# Mutating a nanobody against a cyclophilin-like fold protein

The target is a cyclophilin-like fold protein from Actinomycetes, possibly one domain of a larger protein: MVDVTLEEDNPTTRDLLTRLPTTLRLEEFAGREKIGYPSPGLIVEGSPGSDPEDGDLIYFTPWGNIGFYYDASGIDYSEKTIHLGSYDATPDQLAAFDDTDVTIEVVP

The site spans strands and loops, mixing aromatic and charged side chains. Our binder is a 116-residue nanobody: QLQLVESGGGLVQAGGSLRLSCTASGSVFAMGWFRQGPGKEREFVAVIIVDSGRTYYVDSVKGRFTISRDNAKNTLYLQMNSLKSEDTAVYYCAAEPDEYTREIYWGKGTRVTVSS

In silico complex, binder last:
């Protein structure tokens, strides 16, 4: 189990919250993040961009993926990278998320 | 700037096949396909990461569509089999030239019409 904190109150995080609980297939991307594709894509209008950091949860608008960044080094600010929040995961937990289904849900 | 040229669209009967192509004018980190059906928003179809060869597909096309690349020709392909009427759309080639800026470049699109 990985703790996720939605740190932002923007149209994108509001949309995500309306869909919980939800299940995503997570896969490794570029040696930098684990990604999943919510269906349909999240609302993006009105949500500011970000410069991602390690431990960030983001939504990348062009490909429509949620991302769990673990190596954001060298990634520029982009208005297309919407910051959603942060997550706590050990290296072992991240390694286990390749090609697996995870369920995101609100906990009390 | 990166230029993308699609081809291969057309009219096909349900159950049929088409192969789309997209040639890029320069280096790419990732290439993919999106589509926009009548009265619908543009939706992700598939992407390939050039270096690793890893691919990702929207669920509705898994098992029917195959994305691939010819690296020597800098050309992206989408093999579409078992076509359904809901696959009718303008198909857009998209590419990220590098992993850092997160900029996306788009082709003009190629129309696919699936008749039942």
């Amino acid at each position: 189990m990985v703790d996720v904190t939605l740190e932002e109150d923007n149209p994108t995080t509001r949309d995500l919250l309306t869909r919980l609980p939800t299940t995503l297939r997570l896969e490794e991307f570029a040696g930098r993040e684990k990604i999943g594709y919510p269906s349909p894509g999240l609302i993006v209008e009105g949500s500011p961009g970000s410069d991602p950091e390690d431990g960030d949860l983001i939504y990348f608008t062009p490909w429509g993926n949620i991302g769990f960044y673990y190596d954001a080094s060298g990634i520029d600010y982009s208005e297309k990278t919407i910051h959603l929040g942060s997550y706590d995961a050990t290296p072992d937990q991240l390694a286990a998320f390749d090609d697996t289904d995870v369920t995101i849900e609100v906990v009390p | 700037q990166l230029q993308l040229v699609e081809s291969g669209g057309g009219l096909v009967q349900a159950g049929g096949s088409l192969r789309l192509s997209c040639t890029a004018s320069g280096s790419v980190f990732a290439m993919g396909w999106f589509r926009q059906g009548p009265g619908k928003e543009r939706e992700f179809v598939a992407v390939i990461i050039v270096d690793s060869g890893r691919t990702y597909y929207v669920d509705s096309v898994k098992g029917r569509f195959t994305i691939s690349r010819d690296n020597a020709k800098n050309t992206l392909y989408l093999q579409m089999n078992s076509l359904k009427s809901e696959d009718t759309a303008v198909y857009y080639c998209a590419a990220e030239p590098d992993e850092y800026t997160r900029e996306i470049y788009w082709g003009k699109g190629t129309r696919v019409t699936v008749s039942s």

Numbering runs sequentially along each chain, without an antibody scheme. Every structure and outcome here is computed, and none has been tested experimentally. Each step mutates the baseline, the best design so far.

## Y56→K/E96→T

Binder Y56, beside CDR2, touches target E27, F29 and Y37 and hydrogen-bonds to E28's backbone; E96, in CDR3, hydrogen-bonds to target W63. Does Y56→K/E96→T sacrifice binding strength?

Prediction: Yes, a great deal. No reliable pose emerges, so contacts cannot apportion the blame.

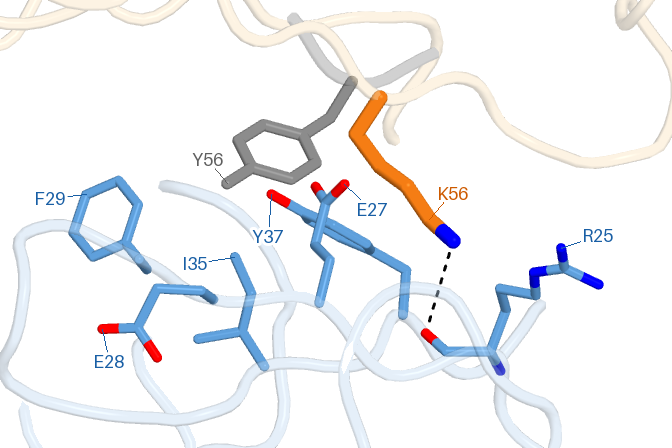
Y56→K near target E27, F29 and Y37, with the old side chain gray, the new orange and target residues blue. Only one of the repeated predictions is pictured each time, with dashes for its possible hydrogen bonds; the text goes by what most predictions agree on, which may be fewer bonds.

## T55→Y/A94→V

Binder T55, in CDR2, grazes target E27; A94, at CDR3's base, meets target W63. If we make T55→Y/A94→V, do we lose affinity?

Prediction: No, affinity is roughly kept, and the baseline stands. Y55 finds no lasting partner, and V94 touches W63 while binder I104 loses it, perhaps an even trade.

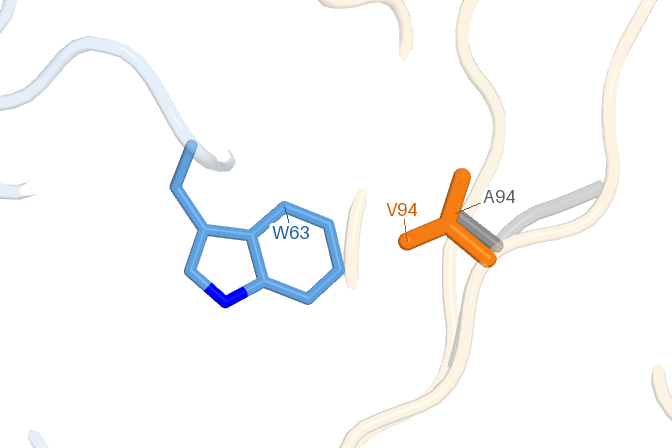
A94→V beside target W63.

## I49→V/I104→V

Binder I49, in CDR2, contacts target F29; I104, in CDR3, contacts target P62 and W63. Can I49→V/I104→V be regarded as beneficial for engaging the target?

Prediction: Yes, and both mutations carry forward. V49 keeps F29, and V104 lies against target F60 and P62, although binder F34 loses P62. Shorter side chains may fit better, but neither is tested alone here.

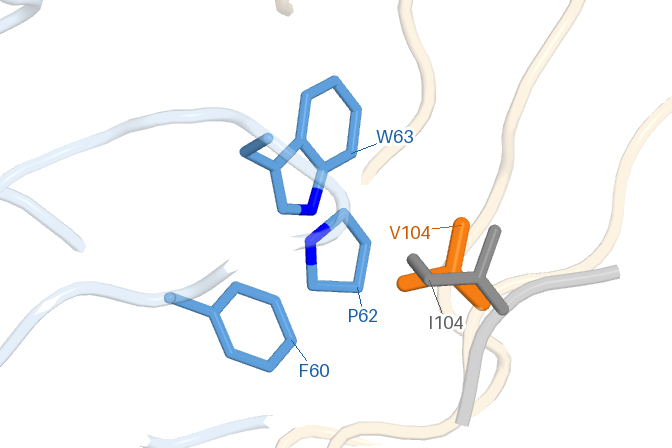
I104→V with target F60, P62 and W63.

## Y56→M

Binder Y56 now rests against target E27. Is Y56→M neutral as far as binding goes?

Prediction: Yes, about neutral, so tyrosine stays. Methionine reaches target E27, I35 and Y37, and binder F34 regains target P62. A ring seems optional here.

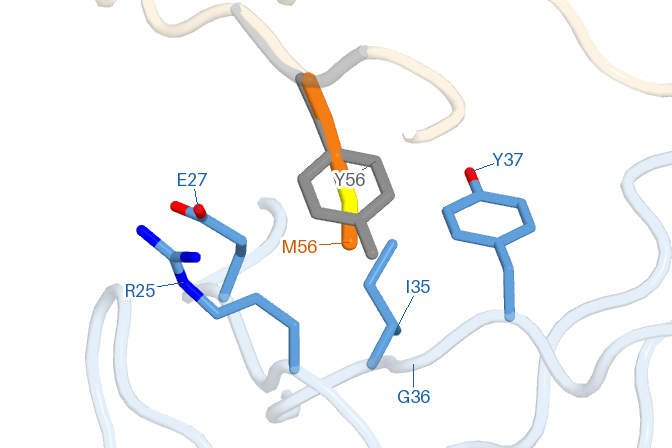
Y56→M near target E27, I35 and Y37.

## R54→N/A94→M

Binder R54, in CDR2, touches target E28 and forms a salt bridge with target D98; A94 only brushes target W63. Does the R54→N/A94→M variant retain less affinity than the baseline?

Prediction: No, it holds more and becomes the baseline. N54 has no stable contact, while M94 leans on W63 and binder E96 stops packing there. Methionine's reach may help, though the two effects are not separated.

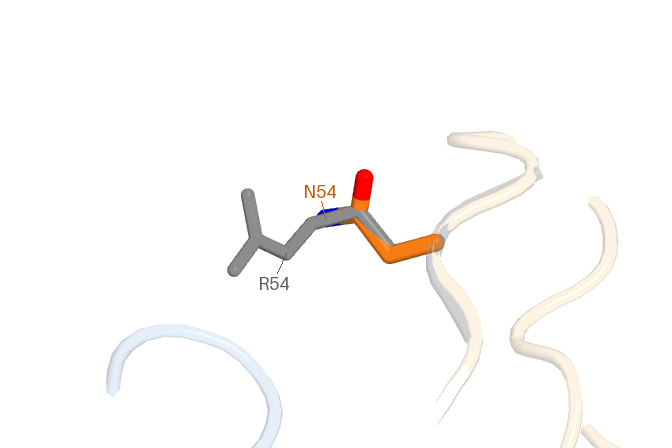
R54→N, with the old binder laid onto the new pose and no target residue near enough to draw.

## V47→Y

Binder V47, just before CDR2, touches target W63. Does V47→Y strengthen binding?

Prediction: No, binding stays about the same, and valine remains. Tyrosine adds target F29 as binder V49 loses it, possibly cancelling out. Binder E41 also picks up target P40.

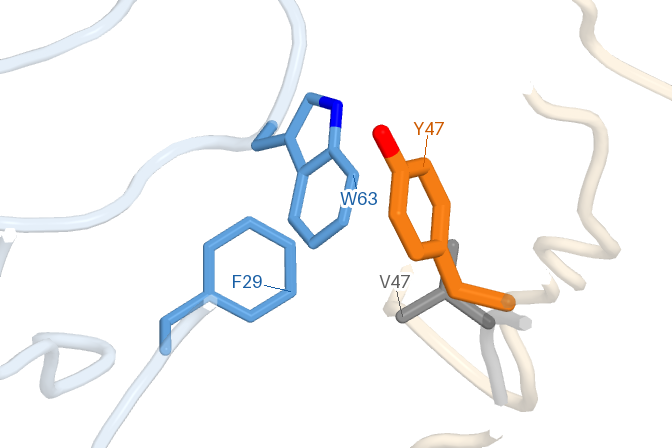
V47→Y with target F29 and W63.

## V47→L/R102→E

Binder V47 meets target W63. R102, in CDR3, touches target F60 and the like-charged R32, pairs with E33 and hydrogen-bonds to Y69. Does V47→L/R102→E sacrifice binding strength?

Prediction: Yes, severely. L47 adds target F29; E102 touches target F60 and I75 and hydrogen-bonds to Y69 and T81. Losing the E33 salt bridge is a plausible cause, but leucine may contribute.

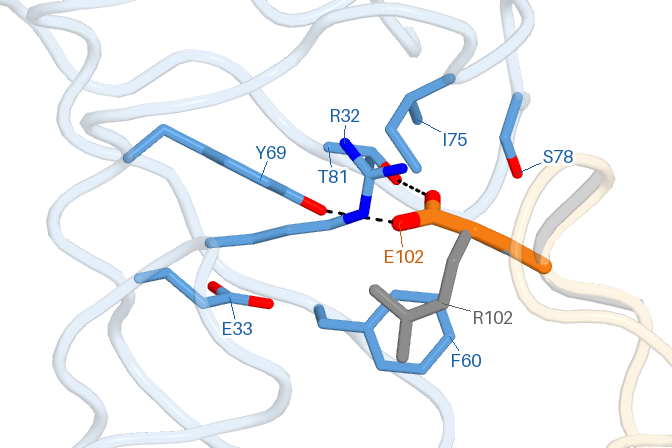
R102→E among target R32, E33, F60 and Y69.

## E96→V

Binder E96 hydrogen-bonds to target W63. If we make E96→V, do we lose affinity?

Prediction: Yes, affinity falls. Valine touches W63 but cannot accept a hydrogen bond from its indole NH, suggesting that nonpolar contact is a poor substitute here.

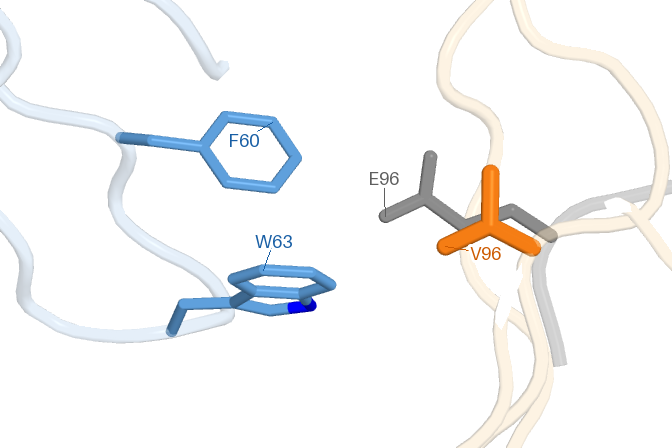
E96→V near target F60 and W63.

## M94→Y

Binder M94 lies against target W63. Can M94→Y be regarded as beneficial for engagement?

Prediction: No, it is detrimental. Tyrosine keeps that contact and adds a hydrogen bond to W63, so contacts do not explain the loss. A rigid ring may fit less easily than flexible methionine.

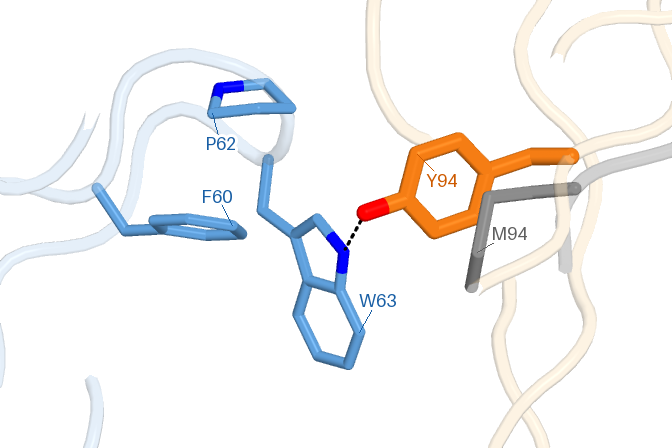
M94→Y with target F60, P62 and W63.

## A30→V

Binder A30, in CDR1, has no consistent target contact. Is A30→V neutral for binding?

Prediction: No, it is beneficial and joins the baseline. Valine reaches target W63, its extra methyl groups probably covering more of the indole.

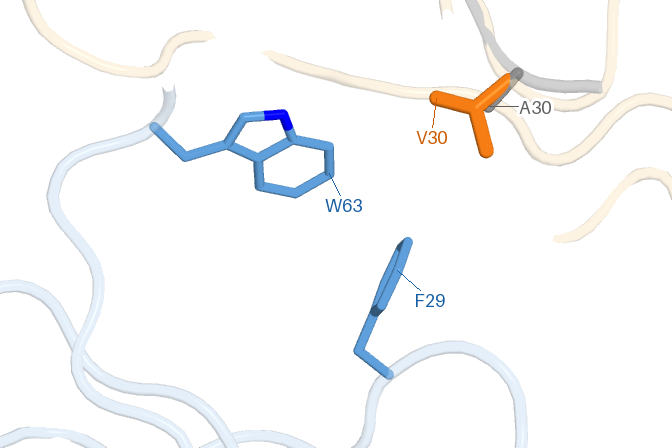
A30→V beside target F29 and W63.

## E96→Y/E99→F

In the binder's CDR3, E96 hydrogen-bonds to target W63, and E99 skims target R32 and I75. Does the E96→Y/E99→F variant retain less affinity than the baseline?

Prediction: Yes, far less. The complex has no dependable arrangement to inspect. Replacing two carboxylates with bulky rings may remove polar interactions or disturb the loop.

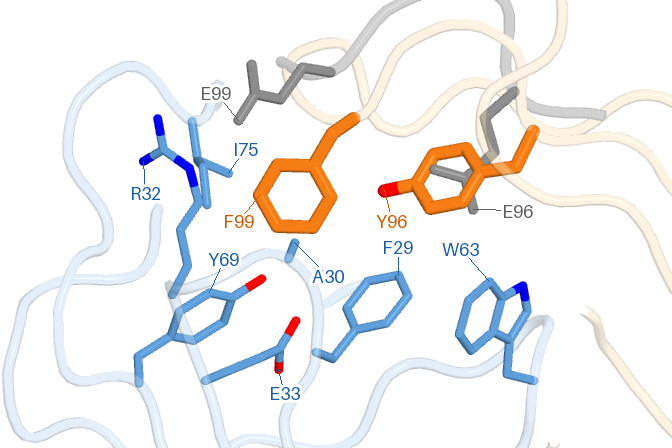
E96→Y/E99→F near target R32, W63 and I75.

## V104→I

Binder V104 sits against target F60 and P62. Does restoring isoleucine with V104→I strengthen binding?

Prediction: No, binding gets much weaker. Isoleucine keeps both partners, but binder W106 loses target P62, and binder E41 loses its hydrogen bond to target G41's backbone. One extra carbon may shift how the nanobody sits.

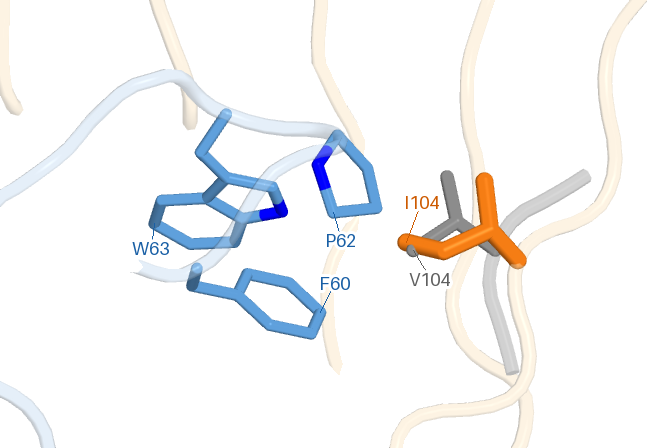
V104→I with target F60, P62 and W63.

## V47→M

Binder V47 still contacts target W63. Does V47→M sacrifice binding strength?

Prediction: Yes, strength is sacrificed. Methionine adds target F29, binder E99 replaces R102 against target R32, and binder W106 loses target P62. Since tyrosine is tolerated on an earlier baseline, size alone seems an unlikely explanation.

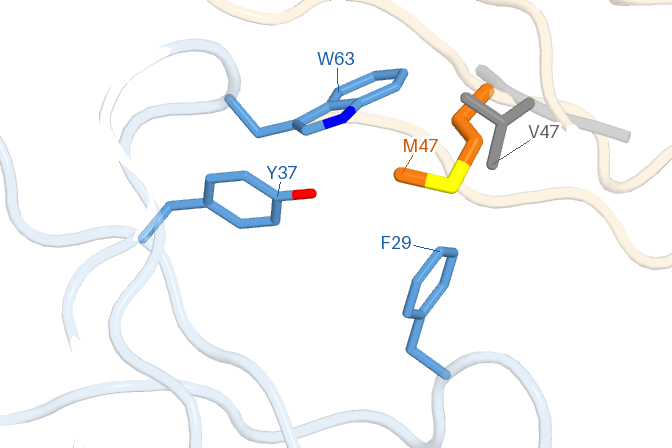
V47→M among target F29, Y37 and W63.

## S52→D/M94→A

Binder S52, in CDR2, lacks a regular target partner; M94 touches target W63. If we make S52→D/M94→A, do we lose affinity?

Prediction: Yes, it falls sharply. Neither new residue holds a contact. Binder F44 gains W63 and E99 pairs with target R32, but binder E41 loses its hydrogen bond. Removing methionine's packing probably hurts, though the added charge may too.

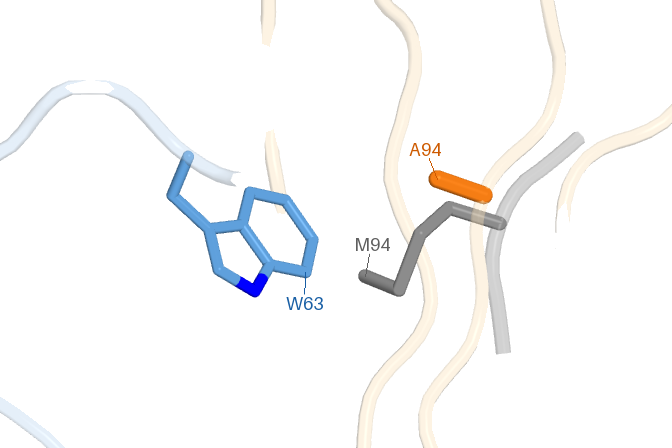
M94→A beside target W63.

## E96→D/R102→K

Binder E96 hydrogen-bonds to target W63; R102 touches target R32 and F60 and pairs with E33. Can E96→D/R102→K be regarded as beneficial for engagement?

Prediction: No, it is highly detrimental. D96 loses W63, and K102 meets target F60 and I75 without the salt bridge, while binder E99 pairs with R32. Both charges are conserved, so reach and shape probably matter.

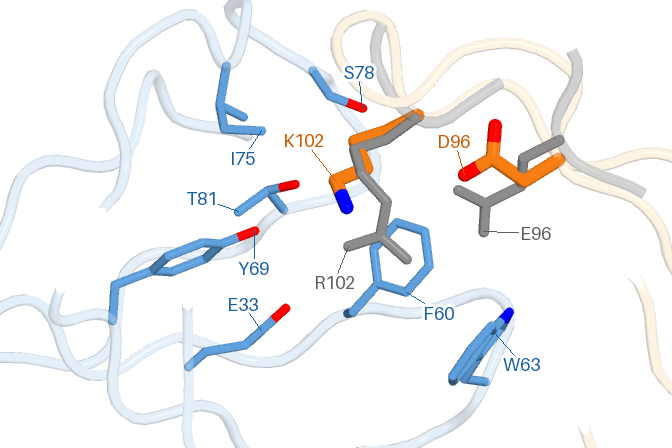
E96→D/R102→K near target E33, F60, W63 and I75.

## R102→Q

Binder R102 lies along target R32 and F60, bridging to E33. Is R102→Q neutral as far as binding goes?

Prediction: No, it is detrimental. Glutamine touches target F60 and I75 and hydrogen-bonds to Y69. Elsewhere, binder D59 and E99 gain contacts, while V49 loses target F29. Like glutamate and lysine, glutamine lacks the E33 salt bridge, the likely cost.

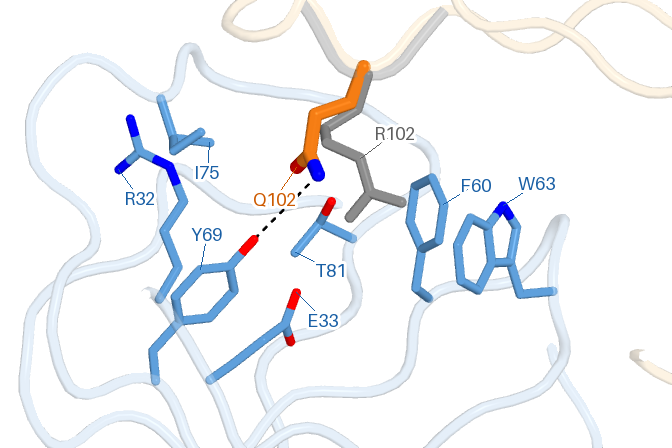
R102→Q among target E33, F60, Y69 and I75.

## What this target wants

The best design carries A30→V/I49→V/R54→N/A94→M/I104→V and is predicted to bind far better than the start, with moderate confidence in its interface: QLQLVESGGGLVQAGGSLRLSCTASGSVFVMGWFRQGPGKEREFVAVIVVDSGNTYYVDSVKGRFTISRDNAKNTLYLQMNSLKSEDTAVYYCMAEPDEYTREVYWGKGTRVTVSS

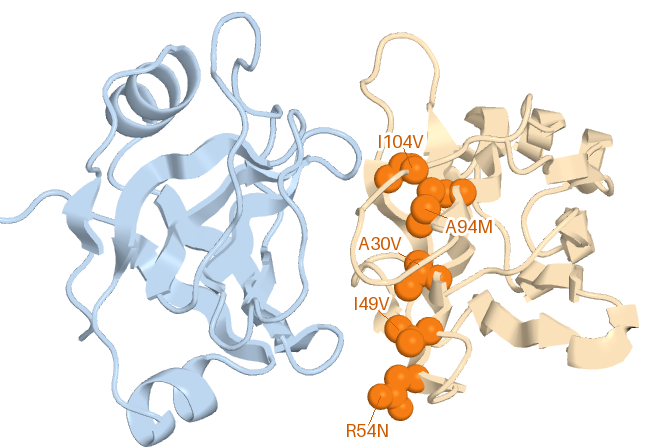
The final complex, target pale blue and binder pale orange, with side chains that differ from the start as orange spheres.

The predictions favor surrounding target W63 with nonpolar binder side chains, V30, F34, V47 and M94, plus a hydrogen bond from glutamate at 96. They favor compact valine at 104 against target F60 and P62, and arginine at 102 to pair with target E33. Binder V49 and Y56 cover target F29, and position 56 also tolerates methionine.

They disfavor isoleucine at 104, tyrosine at 94, methionine at 47, and every tested variant that replaces E96 or R102. Extra contacts alone do not ensure better predicted binding, and even conservative mutations can be costly.